Student: The target is the archaeal signal recognition particle 19 kDa protein: MVVWPSNIDSTKSRSEGRKISLKDSVKSPKPKELIEAAKELGILISVEEKSYPSNWWQEKTRIIVLKSKRKIELLKELASKIKEIRMRKRQ

The starting nanobody, numbered sequentially like the target, is: QVQLVESGGGLVQAGGSLRLSCAASGRTDIILAIGWFRQAQGKEREFVATINFVNGRTYYTNSVKGRFTISRDDATNTVYLQMNSLKPEDTAIYYCAASQTADPRLFHRPDAYKYWGQGTQVTVSS

Predicted structure:
């Protein structure tokens, strides 16, 4: 299952790639945070860097995760895990 | 994006030991495994050992099990290959390589590794 940071980003519209509700999303998730979250959930399979010279302003990093449950449920767990990671680092 | 720098190669007598280092820099957050390959003169590059960054598990080719140990220092982003009980047949150029996959079924394959070091020579004399 492919996951982009925009899929869980509360600053993005659904047309811009968000796949879950604003309430379940996280603000401006970074690729490093997404990678760390997937590692902690034990679902990280690979990391992919996209190089699109004509789209240098767009997302370049995505992850491949194990599809152990429904896509929307996994996206919510990833967003929630990032919120947890952020809370730990602020202390 | 990722740079790998090997060190620690050299000349050693049979039965001796060497420790190779592989220092990773750049976008190290995308690296999920680092492994060692070797290439003897006139032979194809072969898998030696890999450490999985996601779960910490280690993998070895059969000919080095019990003699070689791969390890990682998380603080310095450095992977080591401790080579003990060296034999003349261990003579080769040793390369470290970094992969963006954590799938252990691919670790023996050179094409699973996107970033490669320059290589360091290991020579074991009888």
């Amino acid at each position: 299952m492919v996951v982009w940071p925009s899929n869980i980003d509360s600053t993005k519209s659904r047309s811009e790639g968000r796949k879950i509700s604003l309430k379940d999303s996280v603000k401006s998730p970074k690729p490093k945070e997404l990678i760390e979250a997937a590692k902690e959930l034990g679902i990280l399979i690979s990391v992919e860097e996209k190089s699109y010279p004509s789209n240098w302003w767009q997302e370049k990093t995505r992850i491949i995760v194990l599809k152990s449950k429904r896509k929307i449920e996994l996206l919510k767990e990833l967003a929630s895990k990032i919120k947890e990671i952020r809370m730990r680092k602020r202390q | 994006q990722v740079q790998l720098v090997e060190s620690g190669g050299g000349l050693v007598q049979a039965g001796g030991s060497l420790r190779l280092s592989c220092a990773a820099s750049g976008r190290t957050d995308i690296i999920l495994a680092i492994g060692w390959f070797r290439q003897a003169q006139g032979k194809e590059r072969e898998f030696v050992a890999t450490i999985n960054f996601v779960n910490g598990r280690t993998y070895y080719t059969n000919s080095v099990k019990g003699r070689f140990t791969i390890s990682r220092d998380d603080a310095t982003n450095t992977v080591y290959l401790q080579m003990n009980s060296l034999k003349p047949e261990d003579t080769a150029i040793y390369y470290c390589a970094a992969s963006q996959t954590a799938d252990p079924r691919l670790f023996h394959r050179p094409d699973a590794y996107k970033y490669w070091g320059q290589g360091t020579q290991v020579t074991v004399s009888s």

Tutor: Every structure and outcome here is a computed prediction, with no laboratory measurement behind it.

Student: The first mutant combines T28W in the binder's CDR1 loop with A112G in CDR3. Neither original residue steadily touches the target. Should the pair be avoided?

Tutor: Yes, predicted binding drops. The mutant has no reliable placement on the target, which the original contacts don't explain. The starting design remains the current lead.

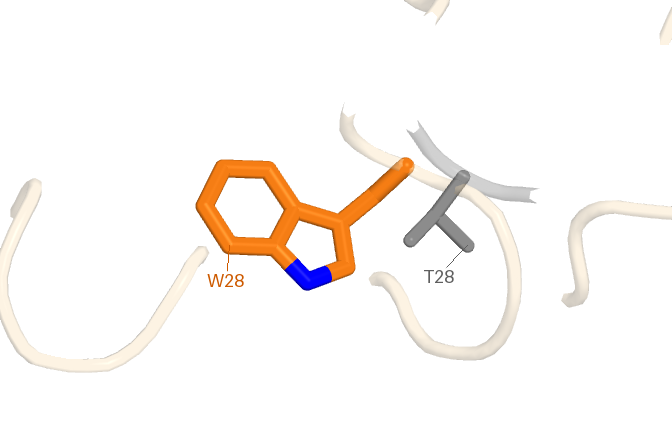
T28W, with no target residue near enough to draw; close-ups show old side chains in gray, new ones in orange and target residues in blue. In every panel, a dashed line is a polar contact in that particular model; the text counts only contacts that most of the models share.

Student: In CDR1, Ile30 rests against the target's Val47 and Glu49, and Leu32 against its Leu44, Ser46 and Val47. Could I30Y with L32S give a tighter hold?

Tutor: No, the predicted hold is far looser, and the binding position becomes uncertain. Both changes replace aliphatic side chains on a target strand with more polar ones, and either could be responsible.

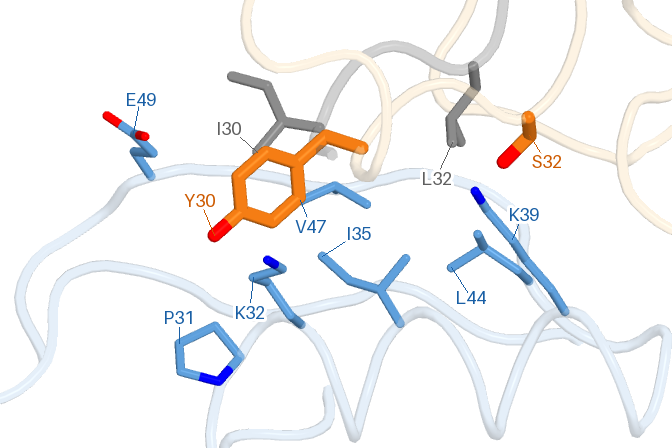
I30Y and L32S, with target residues including Ile35, Leu44, Val47 and Glu49.

Student: Briefly, what about L32A with A112G? Leu32 lies on that strand, while Ala112 has no steady contact.

Tutor: Predicted binding improves, so this becomes the current lead. Neither new residue steadily touches the target, but the backbones of binder Asp29 and Ile31 now hydrogen-bond to target Lys39, and Val54 in CDR2 meets target Gly42. A smaller residue 32 may let the loops settle differently, though the glycine could also contribute.

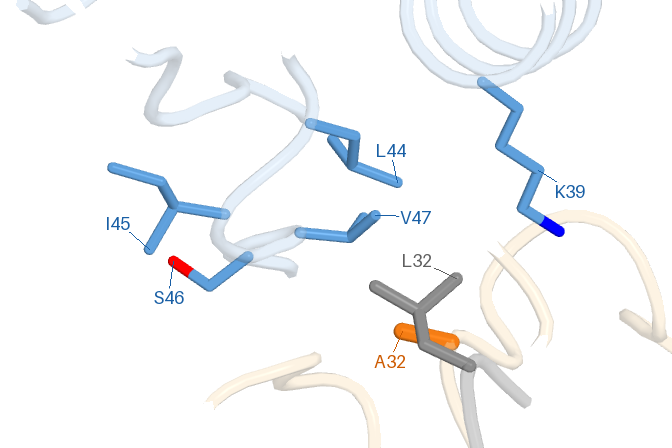
L32A beside target Lys39 and Leu44 through Val47.

Student: Evaluate I31V with T101E: better, worse or equivalent? Ile31 bonds to Lys39 through its backbone, and Thr101 in CDR3 leans on target Ser46.

Tutor: A much worse binder by prediction, with no dependable arrangement for the complex. Valine might reshape CDR1, or glutamate's charge might be awkward against the strand; the pairing leaves that open.

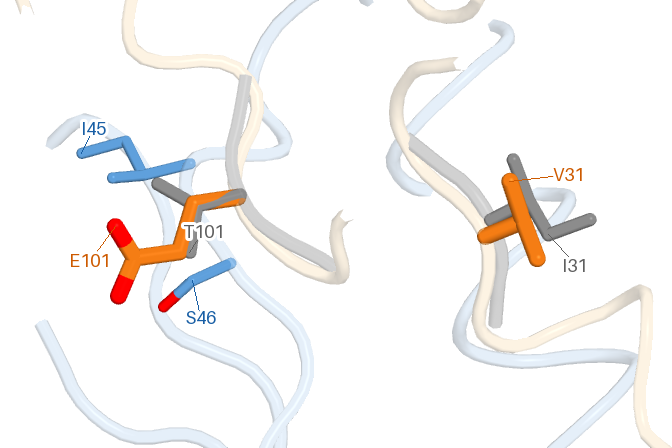
T101E and I31V, with target Ile45 and Ser46.

Student: Ile34 in CDR1 makes no lasting target contact. Can you tell me whether I34T damages the interface?

Tutor: No, it is expected to benefit binding, and it joins the current lead. Thr34 also stays off the target. The only new encounter brings the binder's framework Arg72 near target Lys39, and two positive charges hardly explain a gain. An indirect effect on loop shape is possible.

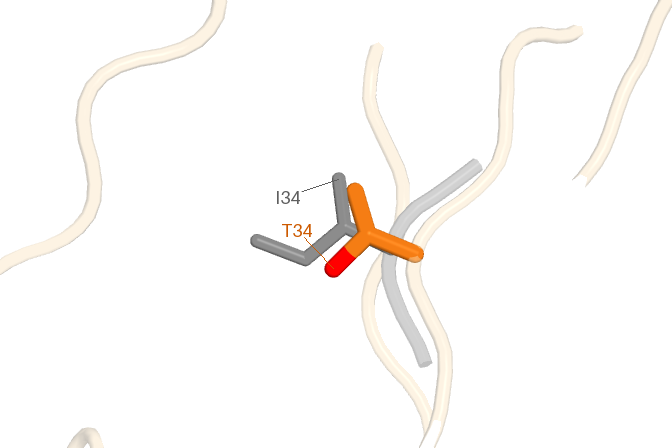
I34T, with no target residue close enough to be shown.

Student: Asp29 touches the target's Lys32 and bonds through its backbone to Lys39, while Thr101 contacts Ser46. Should D29Y with T101N be avoided?

Tutor: No, the pair boosts predicted binding, and both changes carry forward. Tyr29 keeps the earlier contacts and adds Ile35 on the target helix, while Asn101 still meets Ser46. An aromatic ring plausibly suits isoleucine and the hydrocarbon stem of lysine, but asparagine may share the credit.

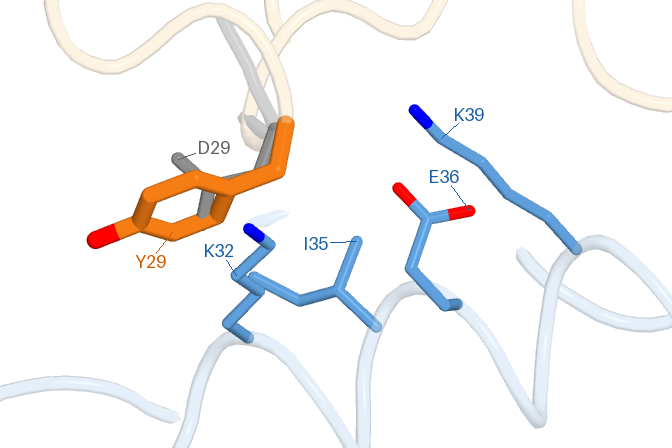
D29Y beside target Lys32, Ile35, Glu36 and Lys39.

Student: Gln100 in CDR3 hydrogen-bonds to target Val47's backbone through both its own backbone and its side chain. Asn101 sits on Ser46. Could Q100M with N101M tighten the hold?

Tutor: No, the modelled hold stays similar, so the current lead stands. Met100 keeps the backbone bond and trades the side-chain bond for packing against Val47, while Met101 still touches Ser46. Hydrophobic contact may make up for the lost bond.

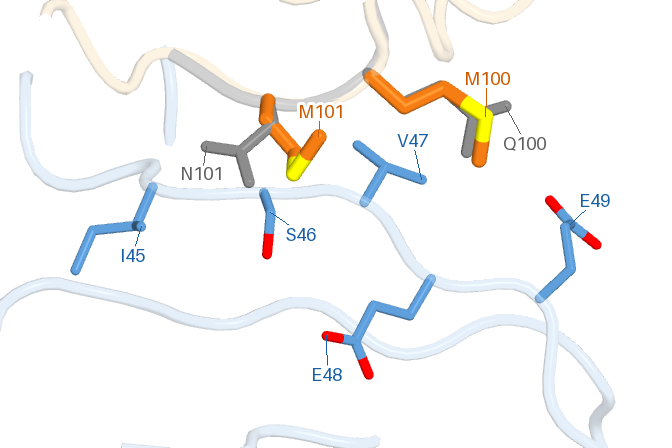
Q100M and N101M along target Ile45 through Glu49.

Student: Tyr29 lies against target Lys32 and Ile35, with its backbone bonded to Lys39. In brief, how does Y29R affect binding?

Tutor: It severely impairs predicted binding, leaving no convincing placement. This change stands alone, so the loss belongs to it. Arginine removes the ring and would put a positive charge near two target lysines. Repulsion is a reasonable inference, since both aspartate and tyrosine are accommodated here.

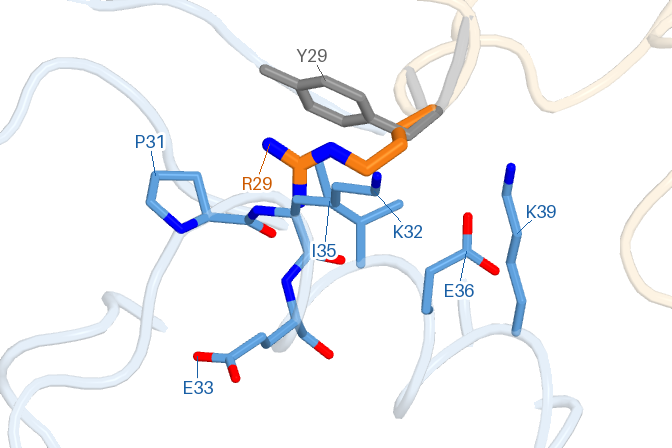
Y29R laid onto the earlier design's pose, near target Lys32, Ile35, Glu36 and Lys39.

Student: Now evaluate Y29R together with T28D. Tyr29 has those same helix contacts, and Thr28 has no steady partner.

Tutor: It is predicted to be a far worse binder, again without a clear binding position. A neighboring negative charge doesn't rescue the arginine, and aspartate's own effect remains unknown.

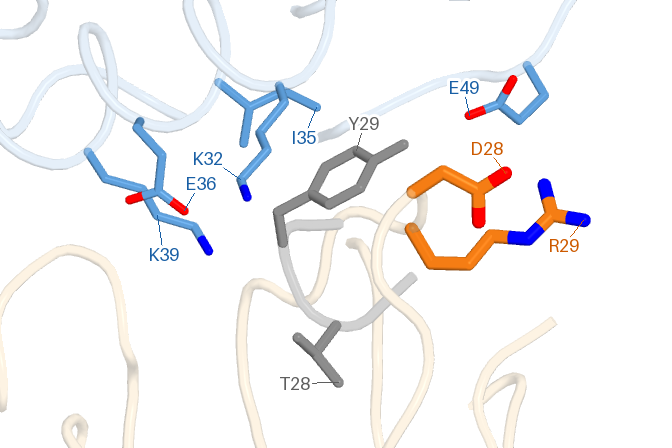
Y29R and T28D superimposed on the earlier design's pose, with target Lys32, Ile35, Lys39 and Glu49.

Student: Arg27 in CDR1 forms a salt bridge with target Glu49, and Val54 nestles against target Gly42 and Leu44. Does R27K with V54L damage the interface?

Tutor: Yes, predicted binding suffers badly, and how the proteins meet becomes uncertain. Both changes look conservative, but lysine lacks arginine's reach and forked hydrogen-bonding group, and leucine may crowd the target loop. Either could account for it.

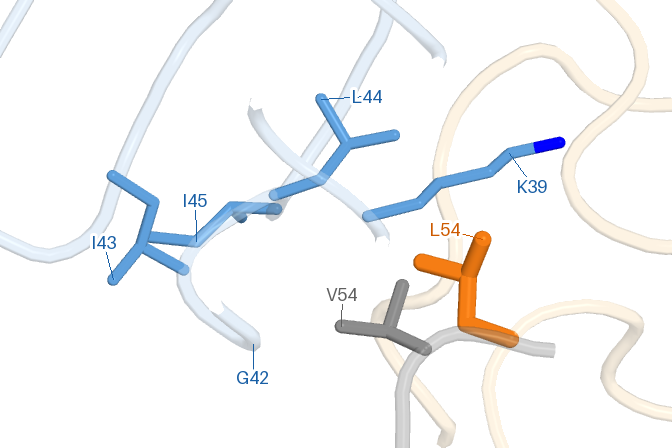
V54L near target Lys39, Gly42, Ile43 and Leu44.

Student: Ala32 only grazes target Leu44, and Ala102 in CDR3 shares a backbone hydrogen bond with target Ile45. Should A32I with A102M be avoided?

Tutor: Yes, computed binding drops sharply. Yet Ile32 packs against Leu44 and Ser46, and Met102 keeps the backbone bond, so the contacts don't explain the loss. Extra bulk at either position may hinder a close fit.

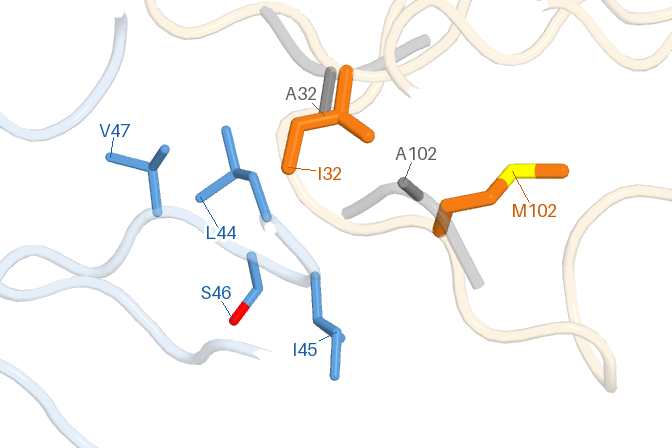
A32I and A102M beside target Leu44 through Val47.

Student: Tyr29 covers the target's Lys32 and Ile35, and Ile30 touches its Val47. Could Y29F with I30G give a tighter grip?

Tutor: No, the expected grip is much looser, with no trustworthy placement. Phenylalanine keeps the ring but loses the hydroxyl, while glycine removes a packing side chain and makes the loop more flexible. I suspect the glycine, but the two aren't separated.

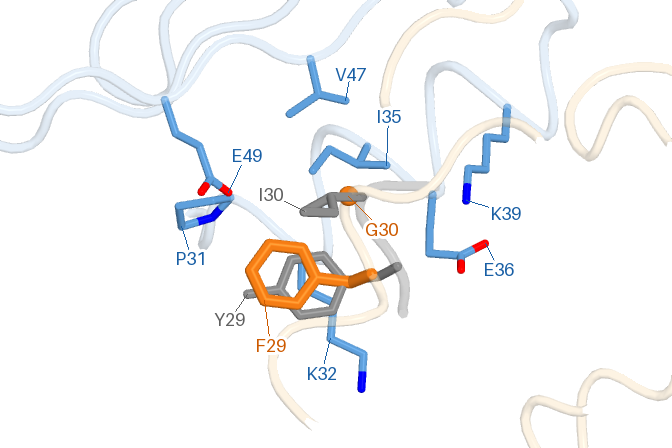
Y29F and I30G, with target Lys32, Ile35, Lys39 and Val47.

Student: Briefly, Y29R with I31L? Both original residues bond to target Lys39 through their backbones, and Tyr29 also packs on the helix.

Tutor: Predicted binding is heavily impaired, and the complex is poorly defined. Y29R does that by itself, so we learn little about leucine except that it offers no rescue.

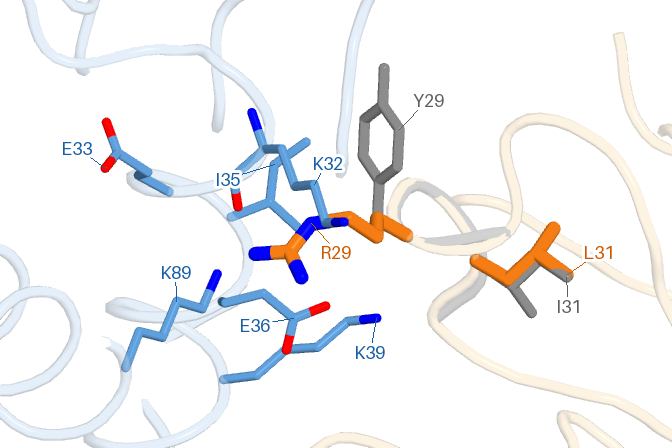
Y29R and I31L overlaid on the earlier design's pose, with target residues including Lys32, Ile35 and Lys39.

Student: Ala32 just brushes target Leu44, and Gln100 hydrogen-bonds to target Val47. Is A32L with Q100S better, worse or equivalent?

Tutor: A worse binder in the prediction. Ser100 preserves both kinds of bond to Val47, and Leu32 regains its contacts with Leu44, Ser46 and Val47. However, binder residues 29 and 31 lose their bonds to Lys39. Those bonds first appear when leucine gives way to alanine, which suggests that leucine holds CDR1 away from Lys39, although both mutants carry a second change.

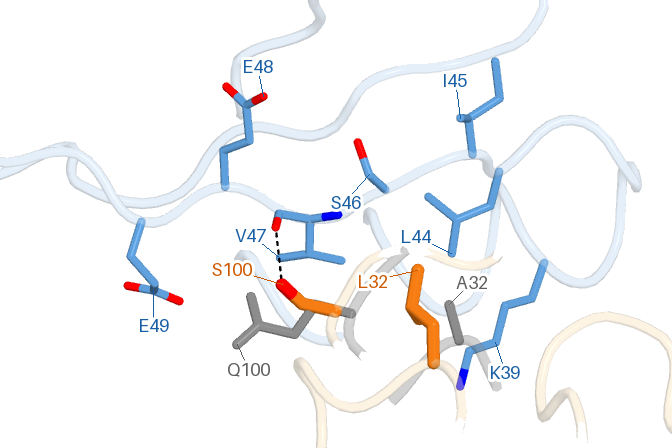
Q100S and A32L, with target Lys39 and Leu44 through Glu49.

Student: Ile31's backbone bonds to target Lys39, and Val54 contacts target Gly42 and Leu44. Would I31M with V54L damage the interface?

Tutor: Yes, binding is predicted to suffer greatly, and no credible placement emerges. Both mutants containing V54L fare badly, which fits crowding at the target loop. So does every mutant that replaces Ile31, however, so neither change can be singled out.

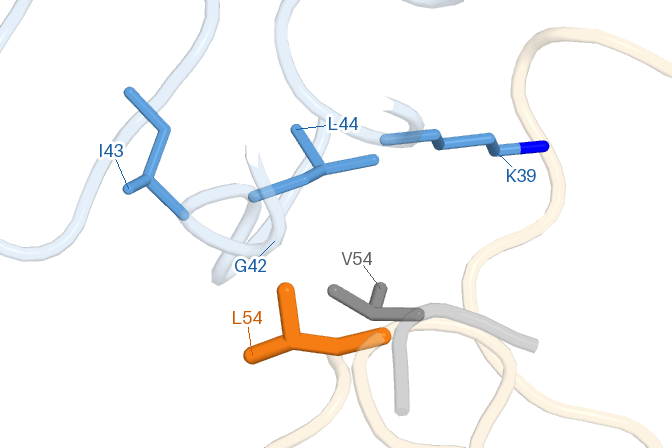
V54L alongside target Lys39, Gly42, Ile43 and Leu44.

Student: Ile30 rests on target Val47, and Asp103 in CDR3 makes only slight contact with target Ile45. Should I30T with D103E be avoided?

Tutor: Not necessarily; the predicted effect is neutral, and the current lead stays. Thr30 still touches Val47, perhaps because it is branched like isoleucine. The longer Glu103 packs against Ile45, while Gln100 loses its side-chain bond to Val47. Gains and losses may cancel.

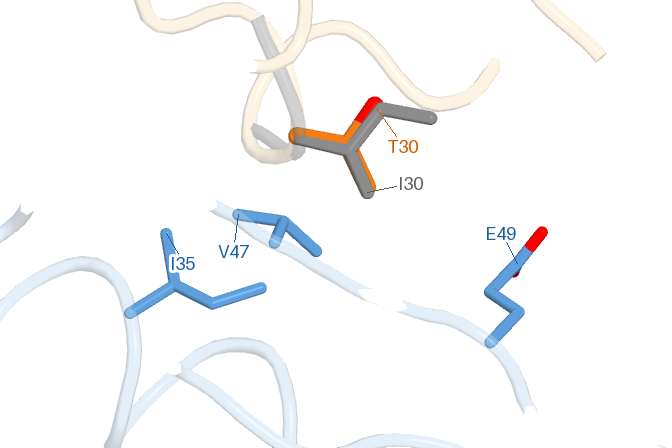
I30T near target Ile35, Val47 and Glu49.

Student: Which design comes out best overall?

Tutor: The one carrying D29Y, L32A, I34T, T101N and A112G. Its predicted binding is far better than the starting design's, though confidence in the modelled interface is only moderate. Its sequence is: QVQLVESGGGLVQAGGSLRLSCAASGRTYIIAATGWFRQAQGKEREFVATINFVNGRTYYTNSVKGRFTISRDDATNTVYLQMNSLKPEDTAIYYCAASQNADPRLFHRPDGYKYWGQGTQVTVSS

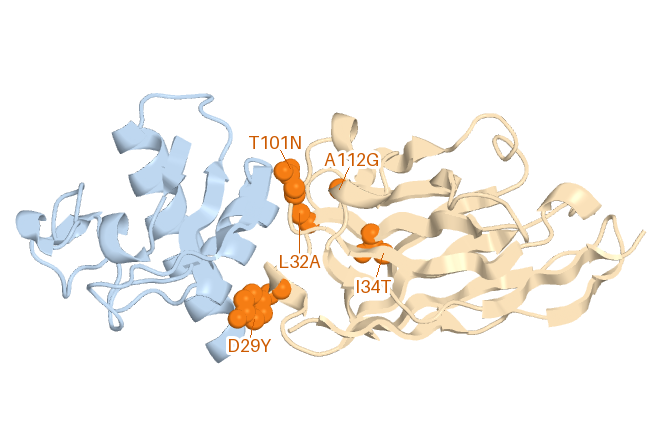
The whole final complex, with the target pale blue, the binder pale orange and the side chains that differ from the start as orange spheres.

Student: So what does this target want from a binder?

Tutor: The predictions favor a binder that engages both a strand and a helix. On the strand, binder residues 100 and 102 pair backbones with target Val47 and Ile45. Side chains at 100 and 101 have some freedom, since glutamine and asparagine do about as well as two methionines. A branched isoleucine or threonine at 30 covers Val47, and Arg27 pairs with target Glu49.

On the helix, the favored design lays Tyr29 over target Lys32 and Ile35 and offers the backbones of residues 29 and 31 to Lys39. A small alanine at binder position 32 seems to allow those bonds, while Val54 fits against target Gly42 and Leu44. Threonine at 34 is favored too, apparently indirectly.

The clearest thing to avoid is arginine at 29. On evidence from paired changes only, the predictions also discourage bulk at 32, 54 or 102, glycine or tyrosine at 30, glutamate at 101, and replacing Arg27 or Ile31.